# Shaping a minibinder against an HsdR N-terminal domain

A phenylalanine presents its aromatic ring from a strand of the target, a Type I restriction enzyme HsdR N-terminal domain-containing protein from a Parachlamydiaceae bacterium. A helical minibinder of 72 residues lies against this ring and the surface around it. All structures and binding outcomes here come from computer prediction, and none from experiment.

Target sequence: MSLYCPIRNKSVANLPEERVRVHFLNYLITEKGFPKASFVLEQQLSQMPHLNLQEQKIPNRRADIICFGKNIHPEHEFFPLLLIECKAVKLTKRTMNQLMGYNHFLQAYFIAAVNDHEVQFAWFDEVSQQHQFAKEIPAYSALRGAVVSLSVPVPVPDS

Starting binder: SKENAKELVKELIKKAVENDQPMQYILVLYSLLKAVETGTPAEIRKALEESEEIQDELSKEEIEELIEKLDQ

A model of the two together, with the target as the first chain:
Amino acid sequence: MSLYCPIRNKSVANLPEERVRVHFLNYLITEKGFPKASFVLEQQLSQMPHLNLQEQKIPNRRADIICFGKNIHPEHEFFPLLLIECKAVKLTKRTMNQLMGYNHFLQAYFIAAVNDHEVQFAWFDEVSQQHQFAKEIPAYSALRGAVVSLSVPVPVPDS
Amino acid sequence: SKENAKELVKELIKKAVENDQPMQYILVLYSLLKAVETGTPAEIRKALEESEEIQDELSKEEIEELIEKLDQ
């Protein structure tokens, strides 16, 4: 059984973690309205346009899936909206803790871990000063809207 | 020259962003810009001819044009 990656636009190895990744990407695109063009796969932090990491010790591990938002951040044209880690195994508390640690460097607004059975979705809530958790990822428009409403300056009249 | 190749990569990035091209392609272009800025012409040519990321995201025509600019 061949496995087609919608982001790479090619067949990929039919391995357990790749199946989770491809299935979840298709789900986000078709059911949650995520733009196909917004996704980036298996990229290193050094390749991120919103980071200046020349003087920092950073994790060497690649980010599995990132969805970028255009114009969601006041200082960067492209900024990570959602970081996703795909697993072929059970999701544990350690899984999310490691993802939060990685996100300290990436600075995505939202994070998620996913396997064949469940999603663990999280974000840092500025009001409570704690991470909040949910079992489903909201639609793309909702995630973008939440970030834009927080980051958008008071409108200035055209003149 | 490296300057000619650099200018072409910058133009490709500008067009990619203006036309809402895939972010995967845009990130490869940013990585290529860094390679052009920091590498020797020989290293840049090798990357253009052999890098899977570049070959996967850039067309043959784009790669050939970059090599041409590099050689000018």

Each variant is made from the best design so far, the incumbent, and compared with it.

## The target's strands and Arg62

What happens when binder Gln24, in the second helix, changes to Leu? The glutamine rests on target Val40 and hydrogen-bonds to the backbone of Leu41. The result is a predicted loss, and the variant cannot be placed reliably. Leucine could cover a valine but has no amide, so the missing hydrogen bond is a likely cause.

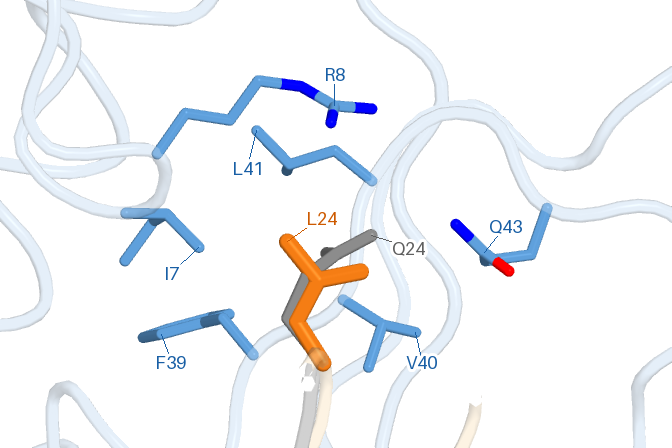
Gln24 to Leu near target Val40 and Leu41, with the old side chain gray, the new one orange and target residues blue. In every panel, a dashed line is a polar contact in that particular model; the discussion ignores those that don't recur across predictions.

How does the binder take Met23 to Val? The methionine lies against target Ser38, Val40, Phe68 and Phe78, while its backbone bonds to that of Ala37. A large loss is predicted, with no dependable pose. Short, branched valine probably cannot span a patch that flexible methionine covers.

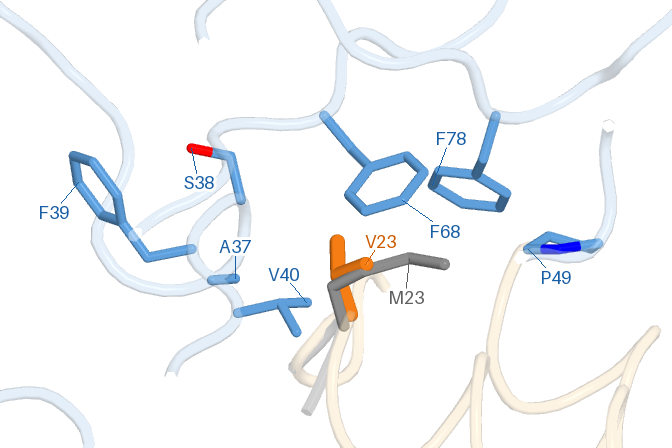
Met23 to Val beside target Ser38, Val40, Phe68 and Phe78.

What follows from Glu53 to His in the binder's fourth helix? The glutamate forms a salt bridge with target Arg62. The prediction hardly moves, and the incumbent stays. Histidine only grazes target Gln47 and Arg62, suggesting that this bridge contributes little as glutamate makes it.

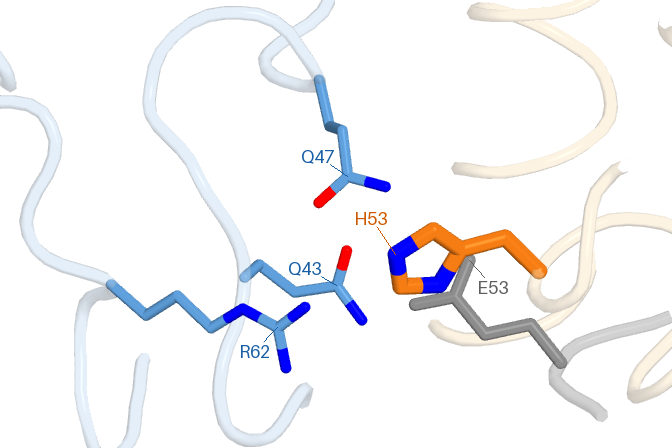
Glu53 to His near target Gln47 and Arg62.

What if Met23 to Val is paired with Gln24 to Gly? These binder neighbors cover the target's aromatic patch and bond to its Leu41, respectively. The pair brings a large predicted loss and an uncertain placement. Valine alone already does comparable harm, so the effect of glycine cannot be separated.

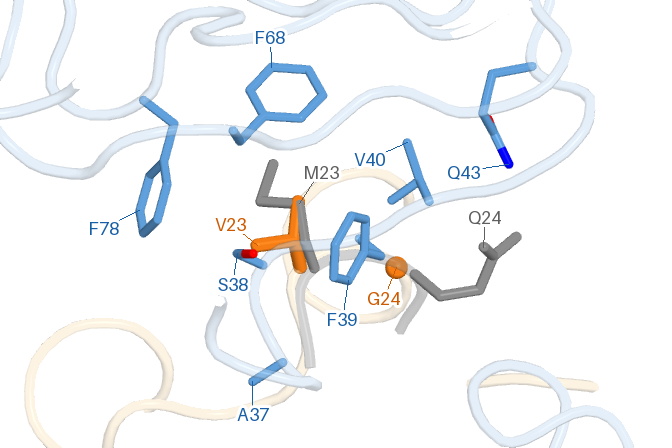
Met23 to Val and Gln24 to Gly near target Val40, Phe68 and Phe78.

How does Met23 to Glu compare? The binder's methionine meets target Val40 and both phenylalanines with an unbranched, nonpolar chain. Here too the predicted loss is large, and no trustworthy pose emerges. Glutamate has more reach than valine, but would probably bury a charge against a greasy surface.

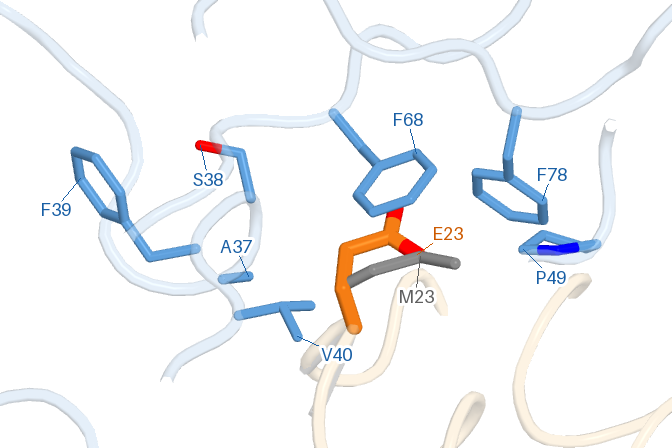
Met23 to Glu, laid onto the earlier design's pose, near target Val40, Phe68 and Phe78.

What comes of Val17 to Pro together with Gln24 to Glu? Binder Val17, in the first helix, touches target Phe78 and bonds through its backbone to Lys70, while Gln24 bonds to Leu41. The variant shows a predicted loss, and its position is unresolved. Proline may distort the helix, and glutamate lacks glutamine's hydrogen-bond donor; either could be responsible.

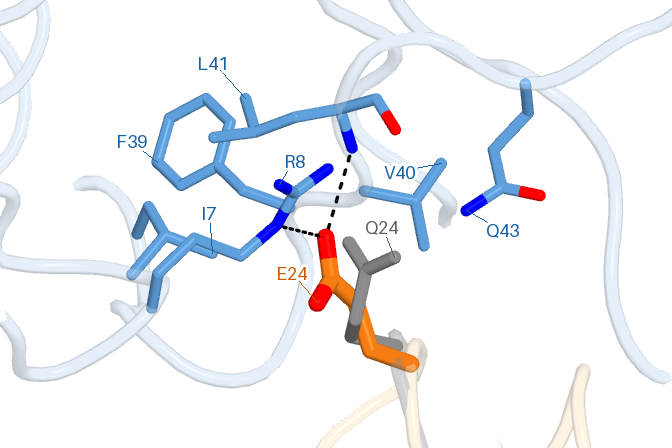
Gln24 to Glu near target Val40 and Leu41.

## Along the second helix and across to the fourth

What does trimming binder Leu27 to Ala do? The leucine touches target Val40, Gln43 and Pro49. Predicted binding is essentially level, so leucine stays. Alanine reaches only Val40, but binder Ser31 gains a hydrogen bond to Gln47, and Gln24 trades its Val40 contact for a backbone bond with Phe39. These adjustments may offset the lost packing.

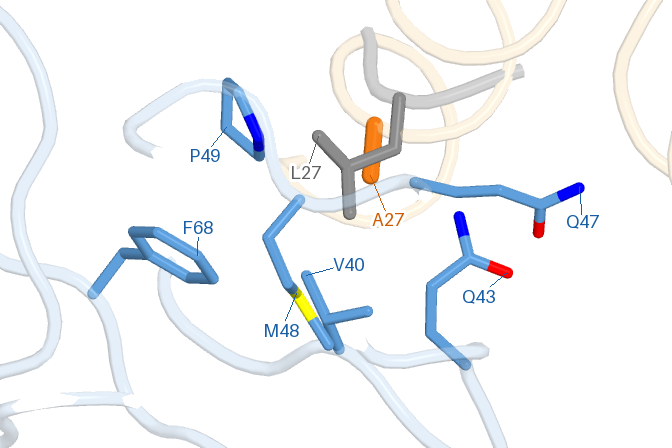
Leu27 to Ala among target Val40, Gln43 and Pro49.

And Leu27 to Val? This mutation puts a shorter, branched side chain where the binder's leucine meets Val40, Gln43 and Pro49. It yields a predicted gain and becomes the incumbent. Valine keeps those partners and adds target Phe68, while binder Met23 shifts from Val40 toward Ala37. An intermediate size may let the helix settle closer while filling space that alanine leaves empty.

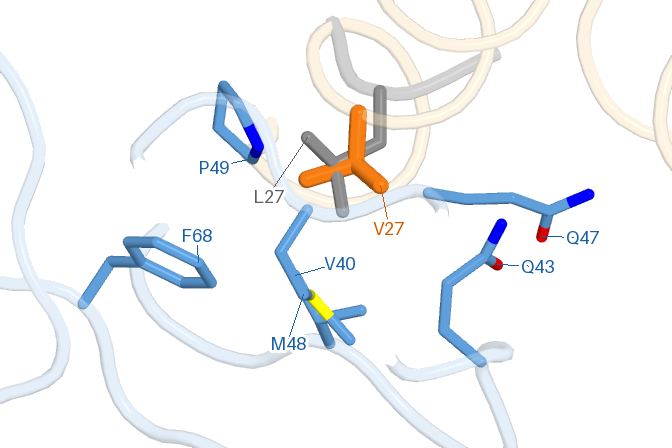
Leu27 to Val among target Val40, Gln43, Pro49 and Phe68.

Does Ser31 to Gly change anything? In the new incumbent, the binder's serine rests against target Gln47 and hydrogen-bonds to it. There is no appreciable predicted change, and the mutation is not kept. Glycine just brushes Gln47, and binder Ile26 loses touch with Phe78, so the serine's bond appears dispensable.

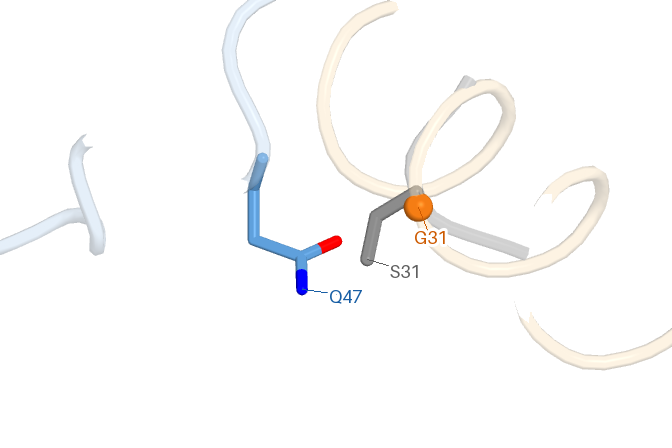
Ser31 to Gly beside target Gln47.

What is the effect of Glu53 to Asp? The binder's glutamate pairs with target Arg62, and aspartate carries the same charge on a shorter arm. A predicted gain makes this the incumbent, now with Val27 and Asp53. The salt bridge persists, so the contacts alone do not explain the gain. Since histidine matched glutamate earlier, the less flexible geometry may matter more than simply having a charge.

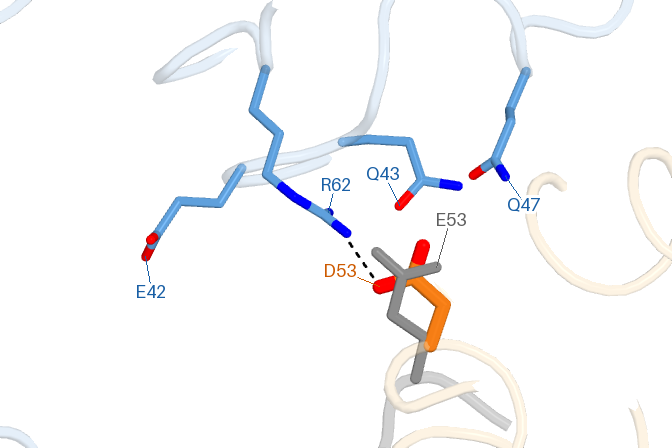
Glu53 to Asp beside target Arg62.

How does binder Lys34 to Met fare? The lysine bonds to the backbone of target Met48 and Leu51 and leans on the target's Leu53. The swap produces a predicted loss. Methionine lies against target Gln47 and Leu53 but makes no hydrogen bonds, suggesting that backbone oxygens here favor lysine's charged tip.

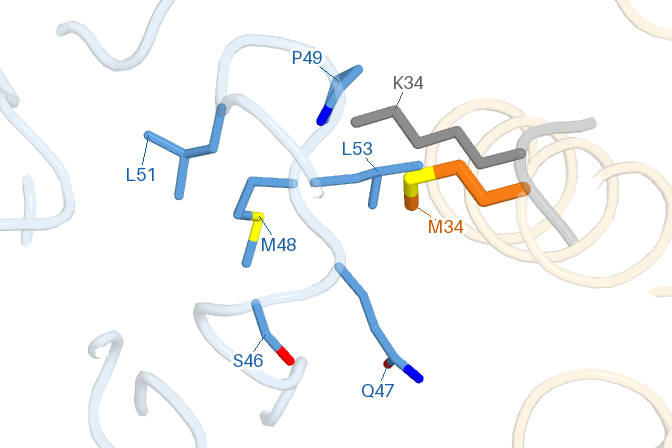
Lys34 to Met near target Gln47, Met48, Leu51 and Leu53.

## Around the binder's helices

What about Leu66 to Val in the binder's fifth helix? The leucine has no lasting contact with the target. The prediction is about even, and leucine remains. Valine makes no steady contact either, and the fold apparently tolerates it.

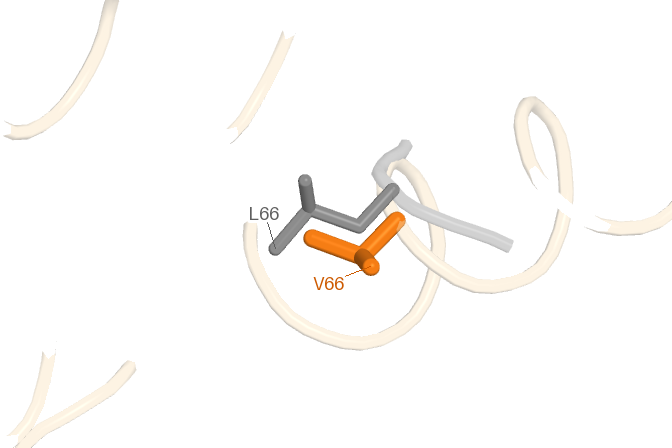
Leu66 to Val, with no target residue close enough to draw.

Does Glu37 to Val matter? This glutamate, in the binder's second helix, has no regular target partner. Neither gain nor loss is predicted, and the incumbent stands. Valine also finds no partner, and although binder Lys34 adds a bond to the backbone of target Ser46, that brings no evident benefit.

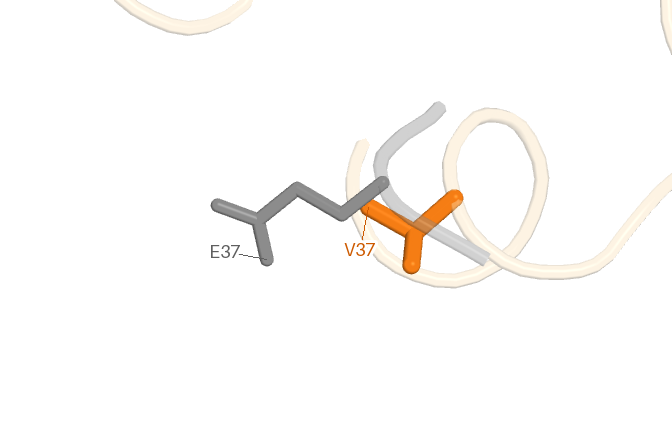
Glu37 to Val, with no target residue close enough to draw.

What happens with Ser31 to Thr? The binder's serine now simply rests on target Gln47. This one is a predicted loss. Threonine still touches Gln47, but binder Val27 leaves Pro49 and Phe68 for Met48, and Lys34 picks up Ser46. Given that glycine is tolerated, the added methyl group probably crowds a close approach and displaces the helix.

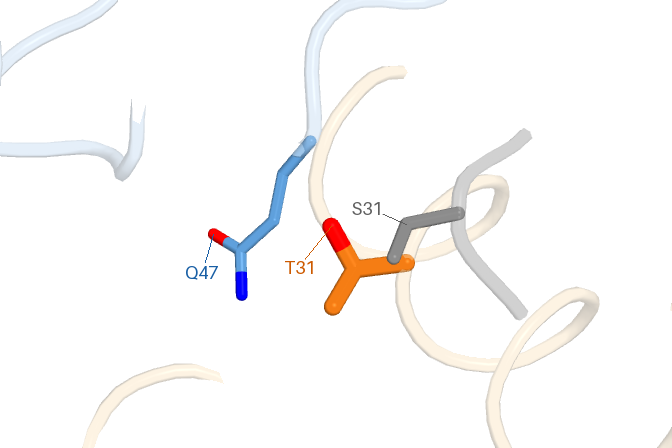
Ser31 to Thr beside target Gln47.

How does Val17 to Thr combine with Ser31 to Gly? In the incumbent, binder Val17 touches target Phe78 without its earlier bond to Lys70, and Ser31 touches Gln47. Together they give a predicted gain, and both pass into the incumbent. Thr17 keeps Phe78 and restores the backbone bond to Lys70, while Gly31 only skims Gln47. Binder Val27 exchanges Pro49 for Gln47, and Lys34 bonds to Ser46. Glycine alone was neutral in an earlier design, which hints at threonine, but neither mutation is isolated in this one.

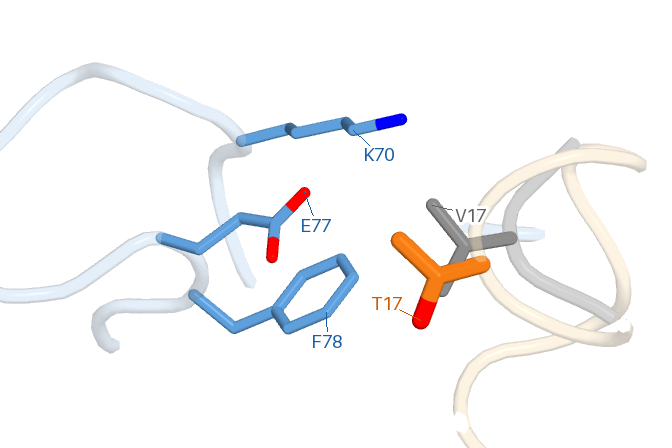
Val17 to Thr near target Lys70, Glu77 and Phe78.

What results from Asp56 to Ser with Glu57 to Pro? In the binder's fourth helix, Asp56 forms salt bridges with target Arg8 and Lys10, whereas Glu57 has no steady partner. The outcome is a predicted loss. Neither new residue holds onto the target, and binder Asp53 loses its bridge to Arg62. Removing the charge, disturbing the helix with proline, or both could account for it.

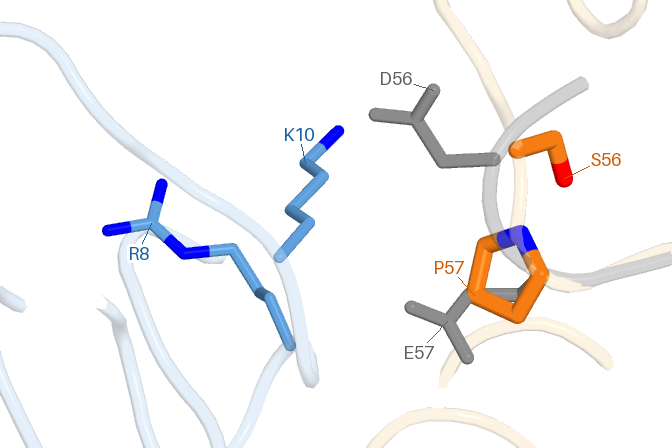
Asp56 to Ser and Glu57 to Pro near target Arg8 and Lys10.

Is the binder sensitive to Lys60 to Gln? The lysine, in the fifth helix, makes no sustained target contact. Predicted binding stays much the same, and lysine is retained. Glutamine likewise stays clear of the target, which probably explains the indifference.

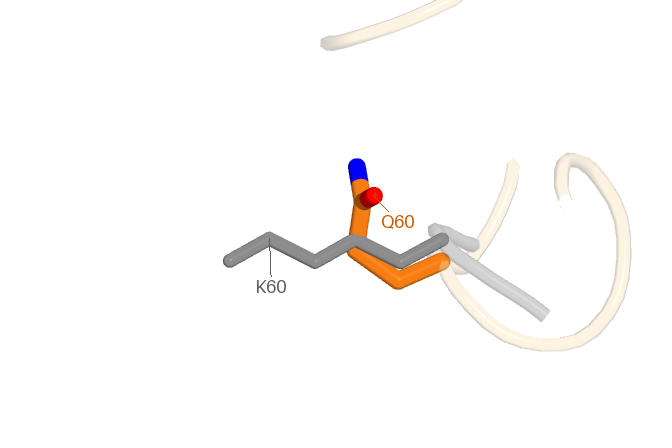
Lys60 to Gln, with no target residue close enough to draw.

## What this target wants

The best design carries Val17 to Thr, Leu27 to Val, Ser31 to Gly and Glu53 to Asp. It shows a large predicted gain over the start, and its interface is modelled with confidence.

Final binder: SKENAKELVKELIKKATENDQPMQYIVVLYGLLKAVETGTPAEIRKALEESEDIQDELSKEEIEELIEKLDQ

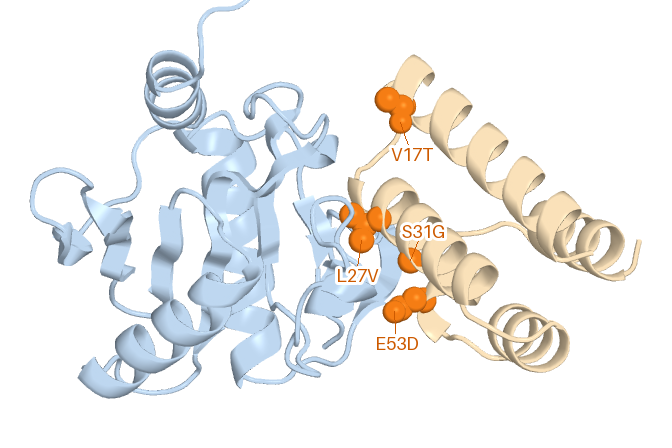
The whole final complex, with the target pale blue, the binder pale orange and side chains that differ from the start as orange spheres.

At the center, the predictions favor long, nonpolar Met23 against target Phe68 and Phe78, and the amide of Gln24 against the Leu41 backbone. Compact Val27 suits the surface formed by target Val40, Gln43, Gln47 and Phe68. Binder position 31 does best kept small, with Gly31 favored in company with Thr17 beside target Lys70 and Phe78.

Around this center, the predictions favor binder Lys34 facing the backbone of target Ser46, Met48 and Leu51, with Asp53 opposite Arg62 and Asp56 opposite Arg8 and Lys10. Binder Asp20, Ile26 and Tyr30 meet target Lys70, Phe78 and Pro49, respectively, though none is varied. Binder positions 37, 60 and 66 tolerate the mutations tried.

The predictions argue against a short or charged side chain at binder position 23, a nonpolar one at 24 or 34, and extra bulk at 31. Proline in the contacting helices also looks risky, although it appears only alongside other mutations.